Minibinder design against Oceanobacillus FliJ

The target was the flagellar FliJ protein from Oceanobacillus.

Target sequence: MNKVEALNKQISQIQEEQLAISKSFTEIDNEENELVEIMKRNRRLFDQLKYSWHKDRELSETFDNNKNELDHYTSKISEIIYQKRVELLKKKKTLHLSEEDLMYQRRLLHMEGK

Starting binder sequence: MAKKDKKEKKKEAIKALIRILKALKELKKIAKELDDDDKDDGGKDDDEIKKIMEALEALIDAARALIRLLE

A model of the two together, with the target as the first chain:
């Protein structure tokens, strides 16, 4: 009910949001790592198929077309992950500035009240 | 010898396509997880992810058709 108790509650709420943001970064890092490994495996497999079947024009072209489509959509997923990371960085910065302001206000109250 | 080589070449291609099929399903799962995180935003990002998932399903279908062709 007093001013210090209200500031402590607000700081705790911001710190909970900061933890949620940290968890979101971990999830995004894991998704990006999985995407990179999937991309490497699929490119290797399509190259193997293209090399093995290069004399069959129809199959070789089909493997190439499917590889190109997969690369295209893998790039789109990568772009979405990048944009989510940018958004998370903005949220992290906003929360940090809010926490600093509230902690500064609490410090002023402590000095005034002794 | 040559006939046996072609049969083994088909078997290796089917194995590679099965691995690609599994990877396509993993990509679809990643796209689905990204869609679930966009609940608070505008609807346009949801449309892009849904188009990506539809395209991945089409690629899954194409991989299955290639497996049937080589069987």
């Amino acid at each position: 009910m007093n001013k210090v108790e209200a500031l402590n509650k607000q700081i705790s709420q911001i710190q909970e949001e900061q933890l949620a943001i940290s968890k979101s970064f971990t999830e995004i890092d894991n998704e990006e790592n999985e995407l990179v490994e999937i991309m490497k495996r699929n490119r290797r497999l399509f190259d193997q198929l293209k090399y093995s079947w290069h004399k069959d024009r129809e199959l070789s072209e089909t493997f190439d077309n499917n590889k190109n489509e997969l690369d295209h959509y893998t790039s789109k997923i990568s772009e979405i992950i990048y944009q989510k990371r940018v958004e998370l960085l903005k949220k992290k910065k906003t929360l940090h500035l809010s926490e600093e302001d509230l902690m500064y206000q609490r410090r002023l109250l402590h000095m005034e009240g002794k | 010898m040559a006939k046996k080589d072609k049969k083994e070449k088909k078997k290796e291609a089917i194995k590679a396509l099965i691995r690609i099929l599994k990877a396509l399903k993993e990509l679809k799962k990643i796209a689905k997880e990204l869609d679930d995180d966009d609940k608070d935003d505008g609807g346009k990002d949801d449309d892009e992810i849904k188009k990506i998932m539809e395209a991945l399903e089409a690629l899954i279908d194409a991989a299955r058709a290639l497996i049937r062709l080589l069987e």

However plausible they seem, all the structures and binding effects described here were computed, not measured.

1. The first variant combined Glu26Gln and Asp41Ser on helix 1 of the starting binder, which served as the reference (the best design so far). Glu26 had formed a salt bridge with target Arg41, and Asp41 had sat near the like-charged target Glu87. With both mutations made, recognition of the target was predicted to stay about the same, and neither was kept. Gln26 hydrogen-bonded to target Arg41 and leaned against Ile38, while Ser41 made no lasting contact. Either both changes mattered little, or relieving a repulsion offset the loss of the salt bridge.

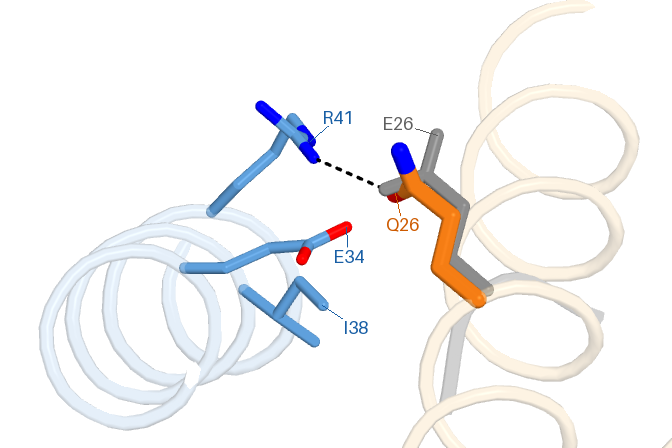
Glu26Gln beside target Glu34, Ile38 and Arg41, with the old side chain in gray, the new one in orange and target residues in blue. Throughout, dashed lines are the polar contacts of just the one model drawn; the text goes by what most predictions agree on, which may be fewer bonds.

2. Leu56Tyr changed a helix 2 residue that had only grazed target Ile77. The modeled complex suggested tighter binding, and this variant became the reference. Tyr56 rested against target Leu70 and hydrogen-bonded to target Thr74, while binder Leu34 traded its contact with target Ile80 for one with Ile77. Tyrosine probably suited this spot because its ring could reach a hydrophobic surface and its hydroxyl a polar partner, where leucine had engaged neither.

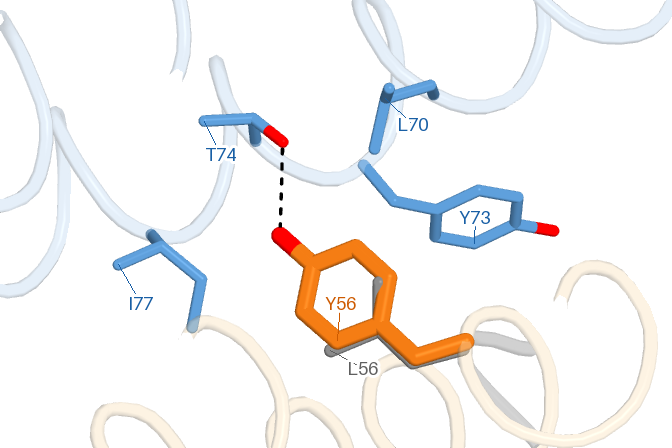
Leu56Tyr with target Leu70, Tyr73, Thr74 and Ile77.

3. Leu27Met replaced a helix 1 leucine that had lain against target Ile38. With this mutation, the binder was predicted to rank below the reference, so Leu27 stayed. Met27 kept the Ile38 contact and also reached target Leu70 and Thr74. Binder Tyr56 picked up target Ile77, and binder Leu34 lost it. The longer, more flexible methionine may have disturbed the fit by extending into the patch that Tyr56 already occupied.

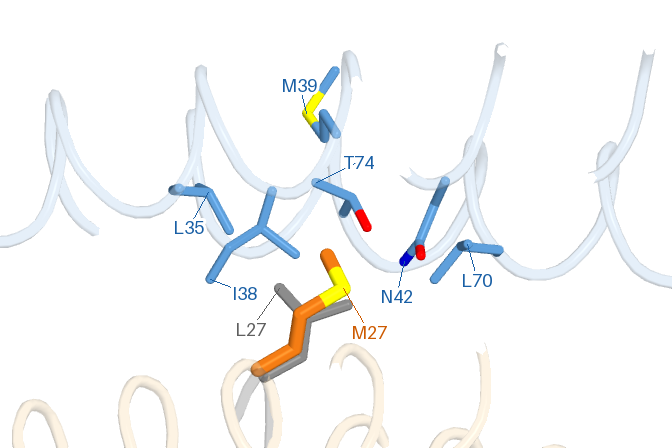
Leu27Met among target Leu35, Ile38, Met39, Asn42, Leu70 and Thr74.

4. Ile30Met on helix 1 was paired with Tyr56Leu on helix 2. Ile30 had touched target Glu34, and Tyr56 had engaged target Leu70 and Thr74. Predicted affinity fell far below that of the reference, and the pair was dropped. Met30 touched target Glu34 and Leu35, but Leu56 merely brushed target Leu70 and Ile77, and the hydrogen bond to Thr74 was gone. Several other contacts shifted, with binder Leu34 moving from target Ile77 back to Ile80. Undoing the gain of variant 2 likely explained part of the decline, although the share due to Met30 could not be separated.

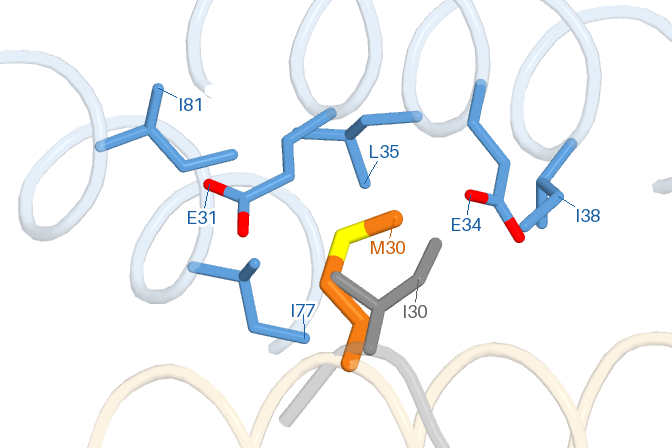
Ile30Met with target Glu31, Glu34, Leu35, Ile38, Ile77 and Ile81.

5. Ile52Lys and Leu59Tyr both altered helix 2. Binder Ile52 had nestled against target Tyr73, Lys76 and Ile77, and binder Leu59 against target Asn66, Glu69 and Leu70. Recognition was expected to deteriorate sharply with these mutations, and the reference stood. The variant could not be placed reliably on the target, so no new contacts could be read. Lysine may have brought a positive charge into a largely nonpolar site beside target Lys76, and tyrosine may have been too bulky at position 59. Either could have been responsible.

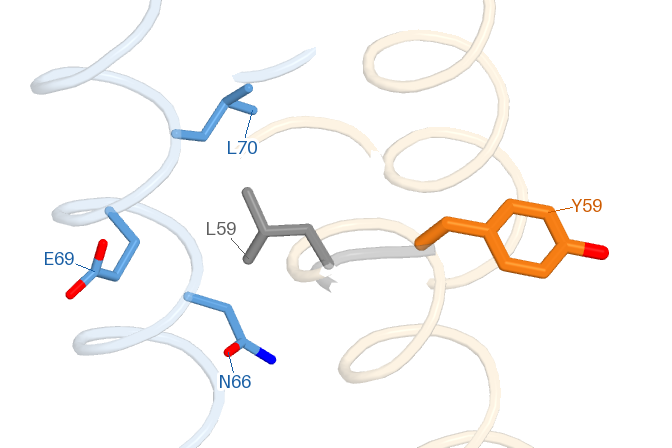
Leu59Tyr near target Asn66, Glu69 and Leu70, with the variant overlaid on the reference pose.

6. Lys6Val and Ile30Tyr were made together on helix 1. Lys6 had no persistent contact with the target, whereas Ile30 had rested on target Glu34. The modeling suggested much looser binding than for the reference, and neither mutation was carried forward. The position of the binder became uncertain. A large ring at position 30 might have crowded the target helix. Valine also favors helices less than lysine does, however, so the mutation outside the interface could not be assumed harmless.

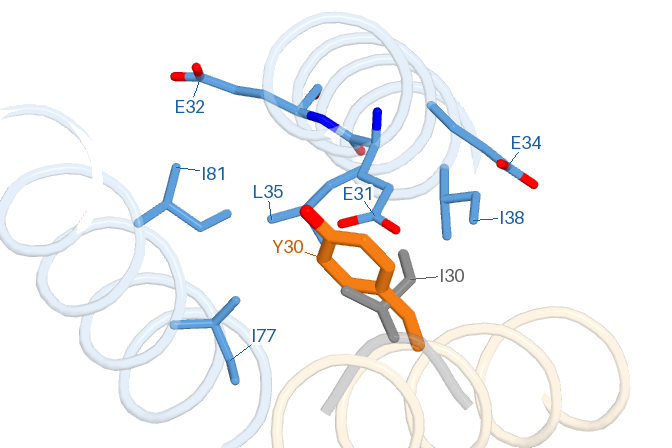
Ile30Tyr with target Glu31, Glu32, Glu34, Leu35, Ile38, Ile77 and Ile81.

7. Lys10Phe on helix 1 was combined with Tyr56Gln on helix 2. Lys10 had lain along target Trp53, and Tyr56 had contacted target Leu70 and Thr74. With these mutations, the binder likely ranked far below the reference, which was retained. No dependable arrangement of the complex emerged. Glutamine can form hydrogen bonds but lacks the broad surface of a ring, so lost packing at position 56 was a plausible cause. The effect of Phe10 on its own remained unknown.

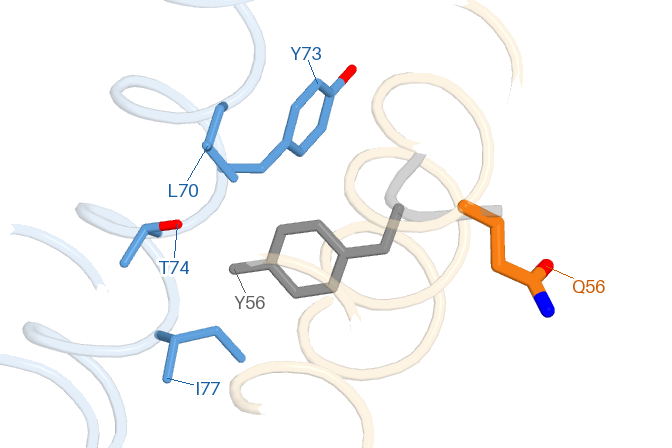
Tyr56Gln near target Leu70, Tyr73, Thr74 and Ile77, with the variant overlaid on the reference pose.

8. This variant carried Lys9Val on helix 1 and Ile52Met on helix 2. Lys9 had hydrogen-bonded to the backbone of target Ser52 and touched Trp53, while binder Ile52 had sat against target Tyr73, Lys76 and Ile77. Computed affinity dropped steeply, and the variant was set aside. Its placement was too uncertain for contacts to be assigned. A valine side chain could not have made the hydrogen bond of Lys9, and methionine may have fitted position 52 less well than a branched residue, but the two effects were not separable.

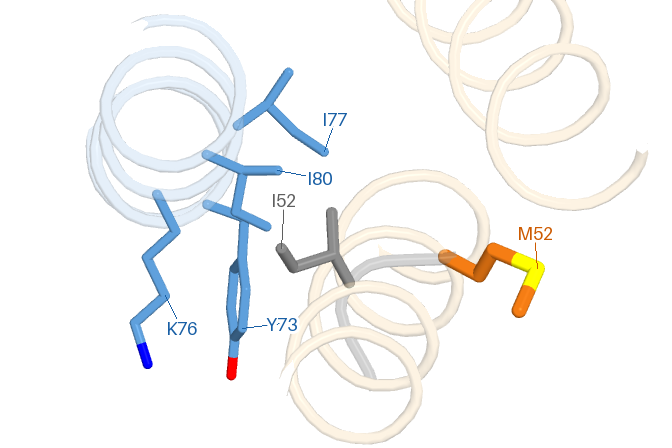
Ile52Met near target Tyr73, Lys76, Ile77 and Ile80, with the variant overlaid on the reference pose.

9. Ile49Lys changed a helix 2 residue that had been in contact with target Ile80. Recognition of the target was predicted to suffer greatly, so Ile49 was kept. This single mutation was enough to leave the binder without a well-defined position. The pairing of two isoleucines probably helped secure this end of the interface, and a charged lysine would have been a poor partner for that nonpolar surface.

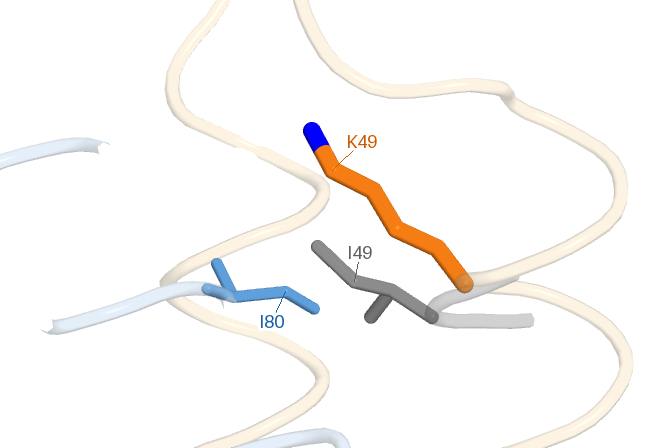
Ile49Lys beside target Ile80.

10. Tyr56Asn was tried alone, replacing the helix 2 residue that touched target Leu70 and hydrogen-bonded to Thr74. The modeling pointed to much weaker binding, and the reference was unchanged. The complex could not be predicted with confidence. Asparagine was probably too short and polar to cover target Leu70 while reaching Thr74. Taken with the leucine and glutamine variants, this suggested that neither hydrophobicity nor a polar group alone could stand in for tyrosine, which offered both along with greater reach.

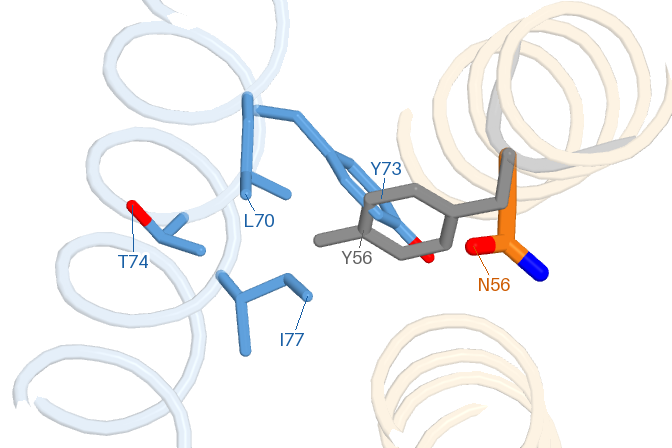
Tyr56Asn with target Leu70, Tyr73, Thr74 and Ile77.

11. Leu34Arg replaced a helix 1 leucine that had sat against target Ile77, Ile81 and Lys84. With arginine there, the binder was predicted to rank far beneath the reference, and Leu34 was retained. The binder adopted a different pose, in which Arg34 formed a salt bridge with target Asp56, away from the original patch. A positive charge was probably unwelcome between two isoleucines and a lysine, making the new salt bridge more a sign of displacement than a useful contact.

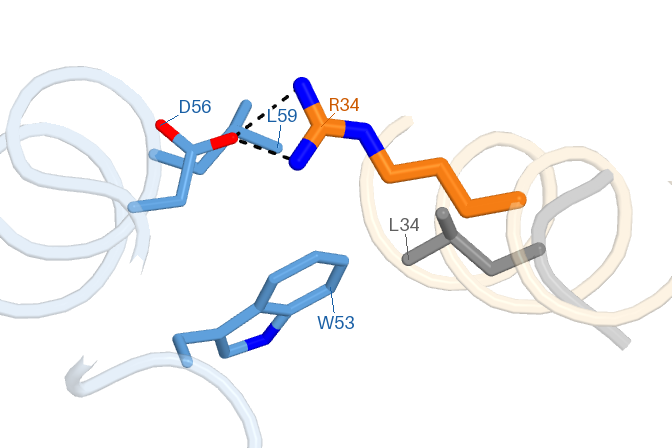
Leu34Arg with target Trp53, Asp56 and Leu59, with the reference binder overlaid on the variant's pose.

12. Ala16Ile and Asp37Gln were introduced together on helix 1. Ala16 had touched target Leu49, and Asp37 had sat close to the like-charged target Glu31. Predicted affinity rose, and this variant became the reference with both mutations. Ile16 spanned target Leu45 and Leu49, Gln37 hydrogen-bonded to target Glu31, and binder Leu24 gained a contact with target Leu70. The larger side chain at position 16 plausibly buried more hydrophobic surface, while the neutral amide at position 37 turned a repulsion into a favorable interaction. Neither was tested alone, so the gain belonged to the pair.

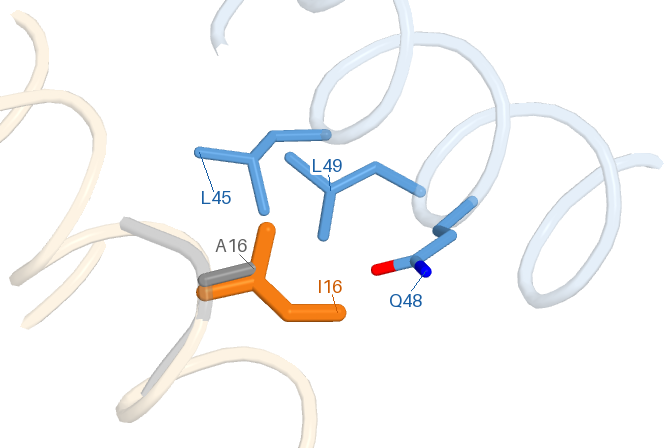
Ala16Ile with target Leu45, Gln48 and Leu49.

13. Glu12Ile and Ala13Met changed adjacent helix 1 residues. Glu12 had made no stable contact with the target, and Ala13 had sat against target Trp53. Recognition was expected to worsen greatly with the two in place, and both were discarded. Ile12 still made no lasting contact, while Met13 reached target Leu49, Trp53, Leu59 and Phe63. Elsewhere, binder Leu17 lost target Leu49, binder Leu66 lost target Thr62, and binder Leu70 lost target Trp53. Methionine may have acted as a wedge where alanine had allowed a close approach, though a contribution from Ile12 could not be excluded.

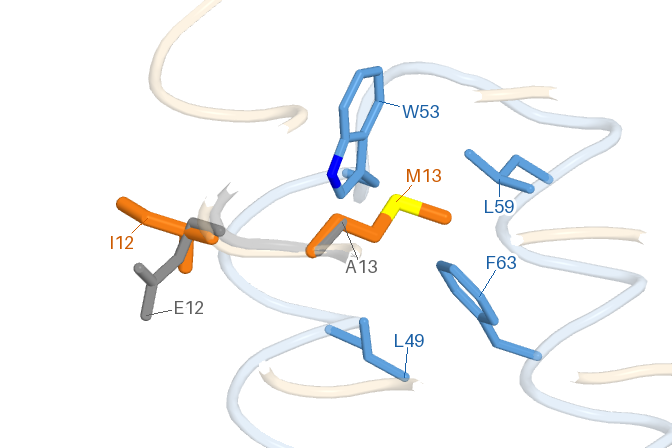
Ala13Met and Glu12Ile with target Leu49, Trp53, Leu59 and Phe63.

14. Glu48Ile altered a helix 2 residue that had made only glancing contact with target Lys76 and Ile80. The modeled complex suggested looser binding than for the reference, so Glu48 stayed. Ile48 just skimmed target Ile80, and the salt bridge between binder Asp38 and target Lys84 disappeared. Isoleucine apparently gained little packing at this edge while removing a negative charge near target Lys76. The local contacts did not explain why the salt bridge was lost.

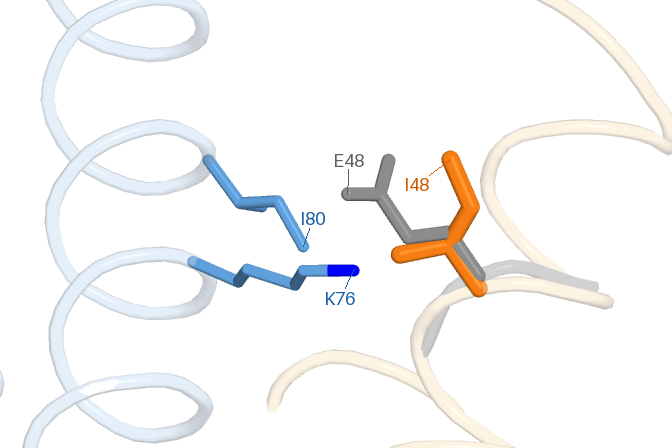
Glu48Ile beside target Lys76 and Ile80.

15. Ile52Val and Ala62Met were combined on helix 2. Ile52 had contacted target Tyr73, Lys76 and Ile77, and Ala62 had scarcely reached target Asn66. With these mutations, the binder likely ranked alongside the reference, which remained in place. Val52 preserved the same contacts, Met62 still only grazed target Asn66, and binder Asp45 came to touch target Ile80. Valine probably served because it shares the branched, nonpolar shape of isoleucine, while the extra length at position 62 found nothing more to engage.

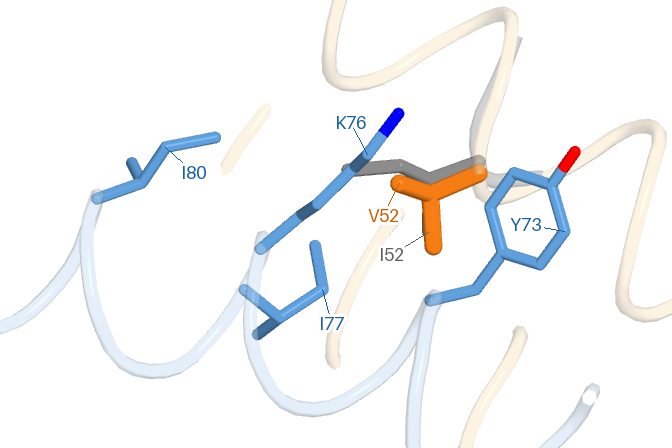
Ile52Val with target Tyr73, Lys76, Ile77 and Ile80.

16. Leu27Ala shortened the helix 1 side chain that had rested on target Ile38. Computed affinity decreased relative to the reference, and the leucine was kept. Ala27 made only faint contact with target Ile38 and Met39, probably leaving a gap. Since methionine had also fared worse here, the position appeared to need a particular size and shape, with leucine the best fit of the three.

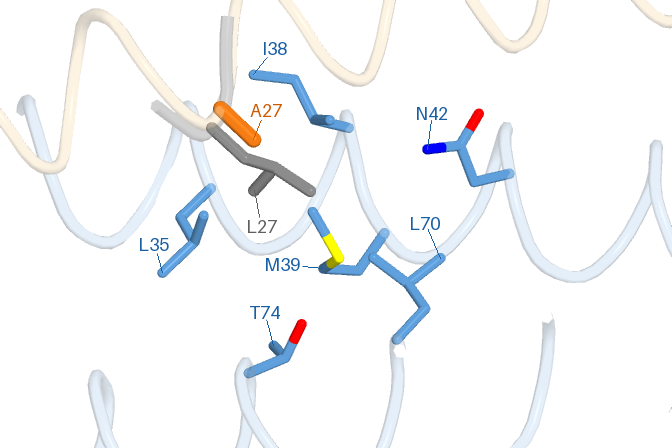
Leu27Ala among target Leu35, Ile38, Met39, Asn42, Leu70 and Thr74.

17. Asp45Glu lengthened a helix 2 residue that had no sustained contact with the target. Recognition was predicted to continue essentially unaltered, and the mutation was not adopted. Glu45 likewise found no steady partner, as might be expected of a change that preserved charge outside the contact surface.

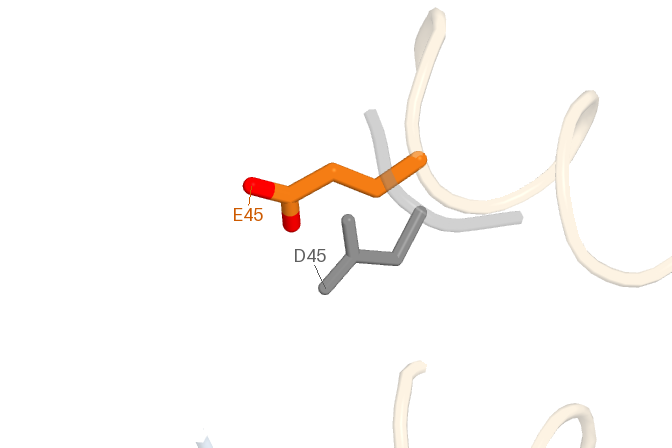
Asp45Glu, with no target residue near enough to be drawn.

The best design overall was variant 12, which differed from the start by Ala16Ile, Asp37Gln and Leu56Tyr. It was predicted to bind far better than the starting binder, and its interface was modeled with confidence.

Final binder sequence: MAKKDKKEKKKEAIKILIRILKALKELKKIAKELDDQDKDDGGKDDDEIKKIMEAYEALIDAARALIRLLE

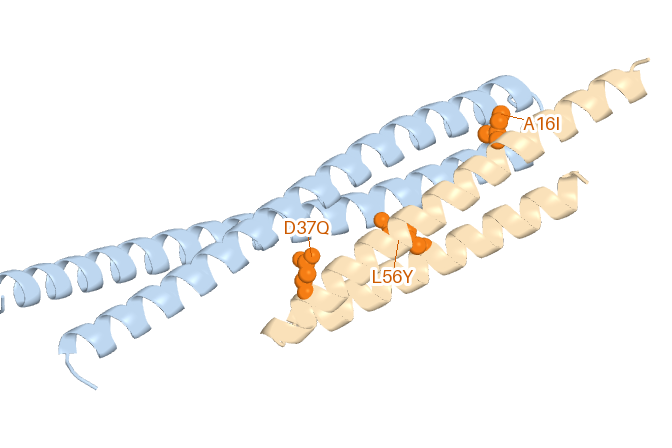
The whole final complex, with the target in pale blue, the binder in pale orange and the side chains that differ from the start as orange spheres.

The predictions favored a closely fitted hydrophobic face running along both binder helices. The clearest preferences, each supported by single mutations, were Tyr56 against target Leu70 and Thr74, Leu27 against target Ile38, Leu34 against target Ile77, Ile81 and Lys84, and Ile49 against target Ile80. Paired mutations gave weaker support for isoleucine or valine at binder position 52, a small residue at 13 beside target Trp53, and Ile16 over target Leu45 and Leu49 together with a neutral Gln37 facing target Glu31. At the rim, the acidic binder Glu48 was preferred to isoleucine. Binder Lys9, Lys10, Ile30 and Leu59 also contacted the target and seemed best left alone, although they were changed only in pairs.

The predictions disfavored positive charge at binder positions 34 and 49, smaller side chains at 56, and either shortening or lengthening Leu27. They also suggested caution with added bulk at 13, 30 and 59. Methionines at 13 and 27 touched more of the target yet belonged to designs with weaker predicted binding, so a new contact seemed to help most when it filled available space without disturbing its neighbors.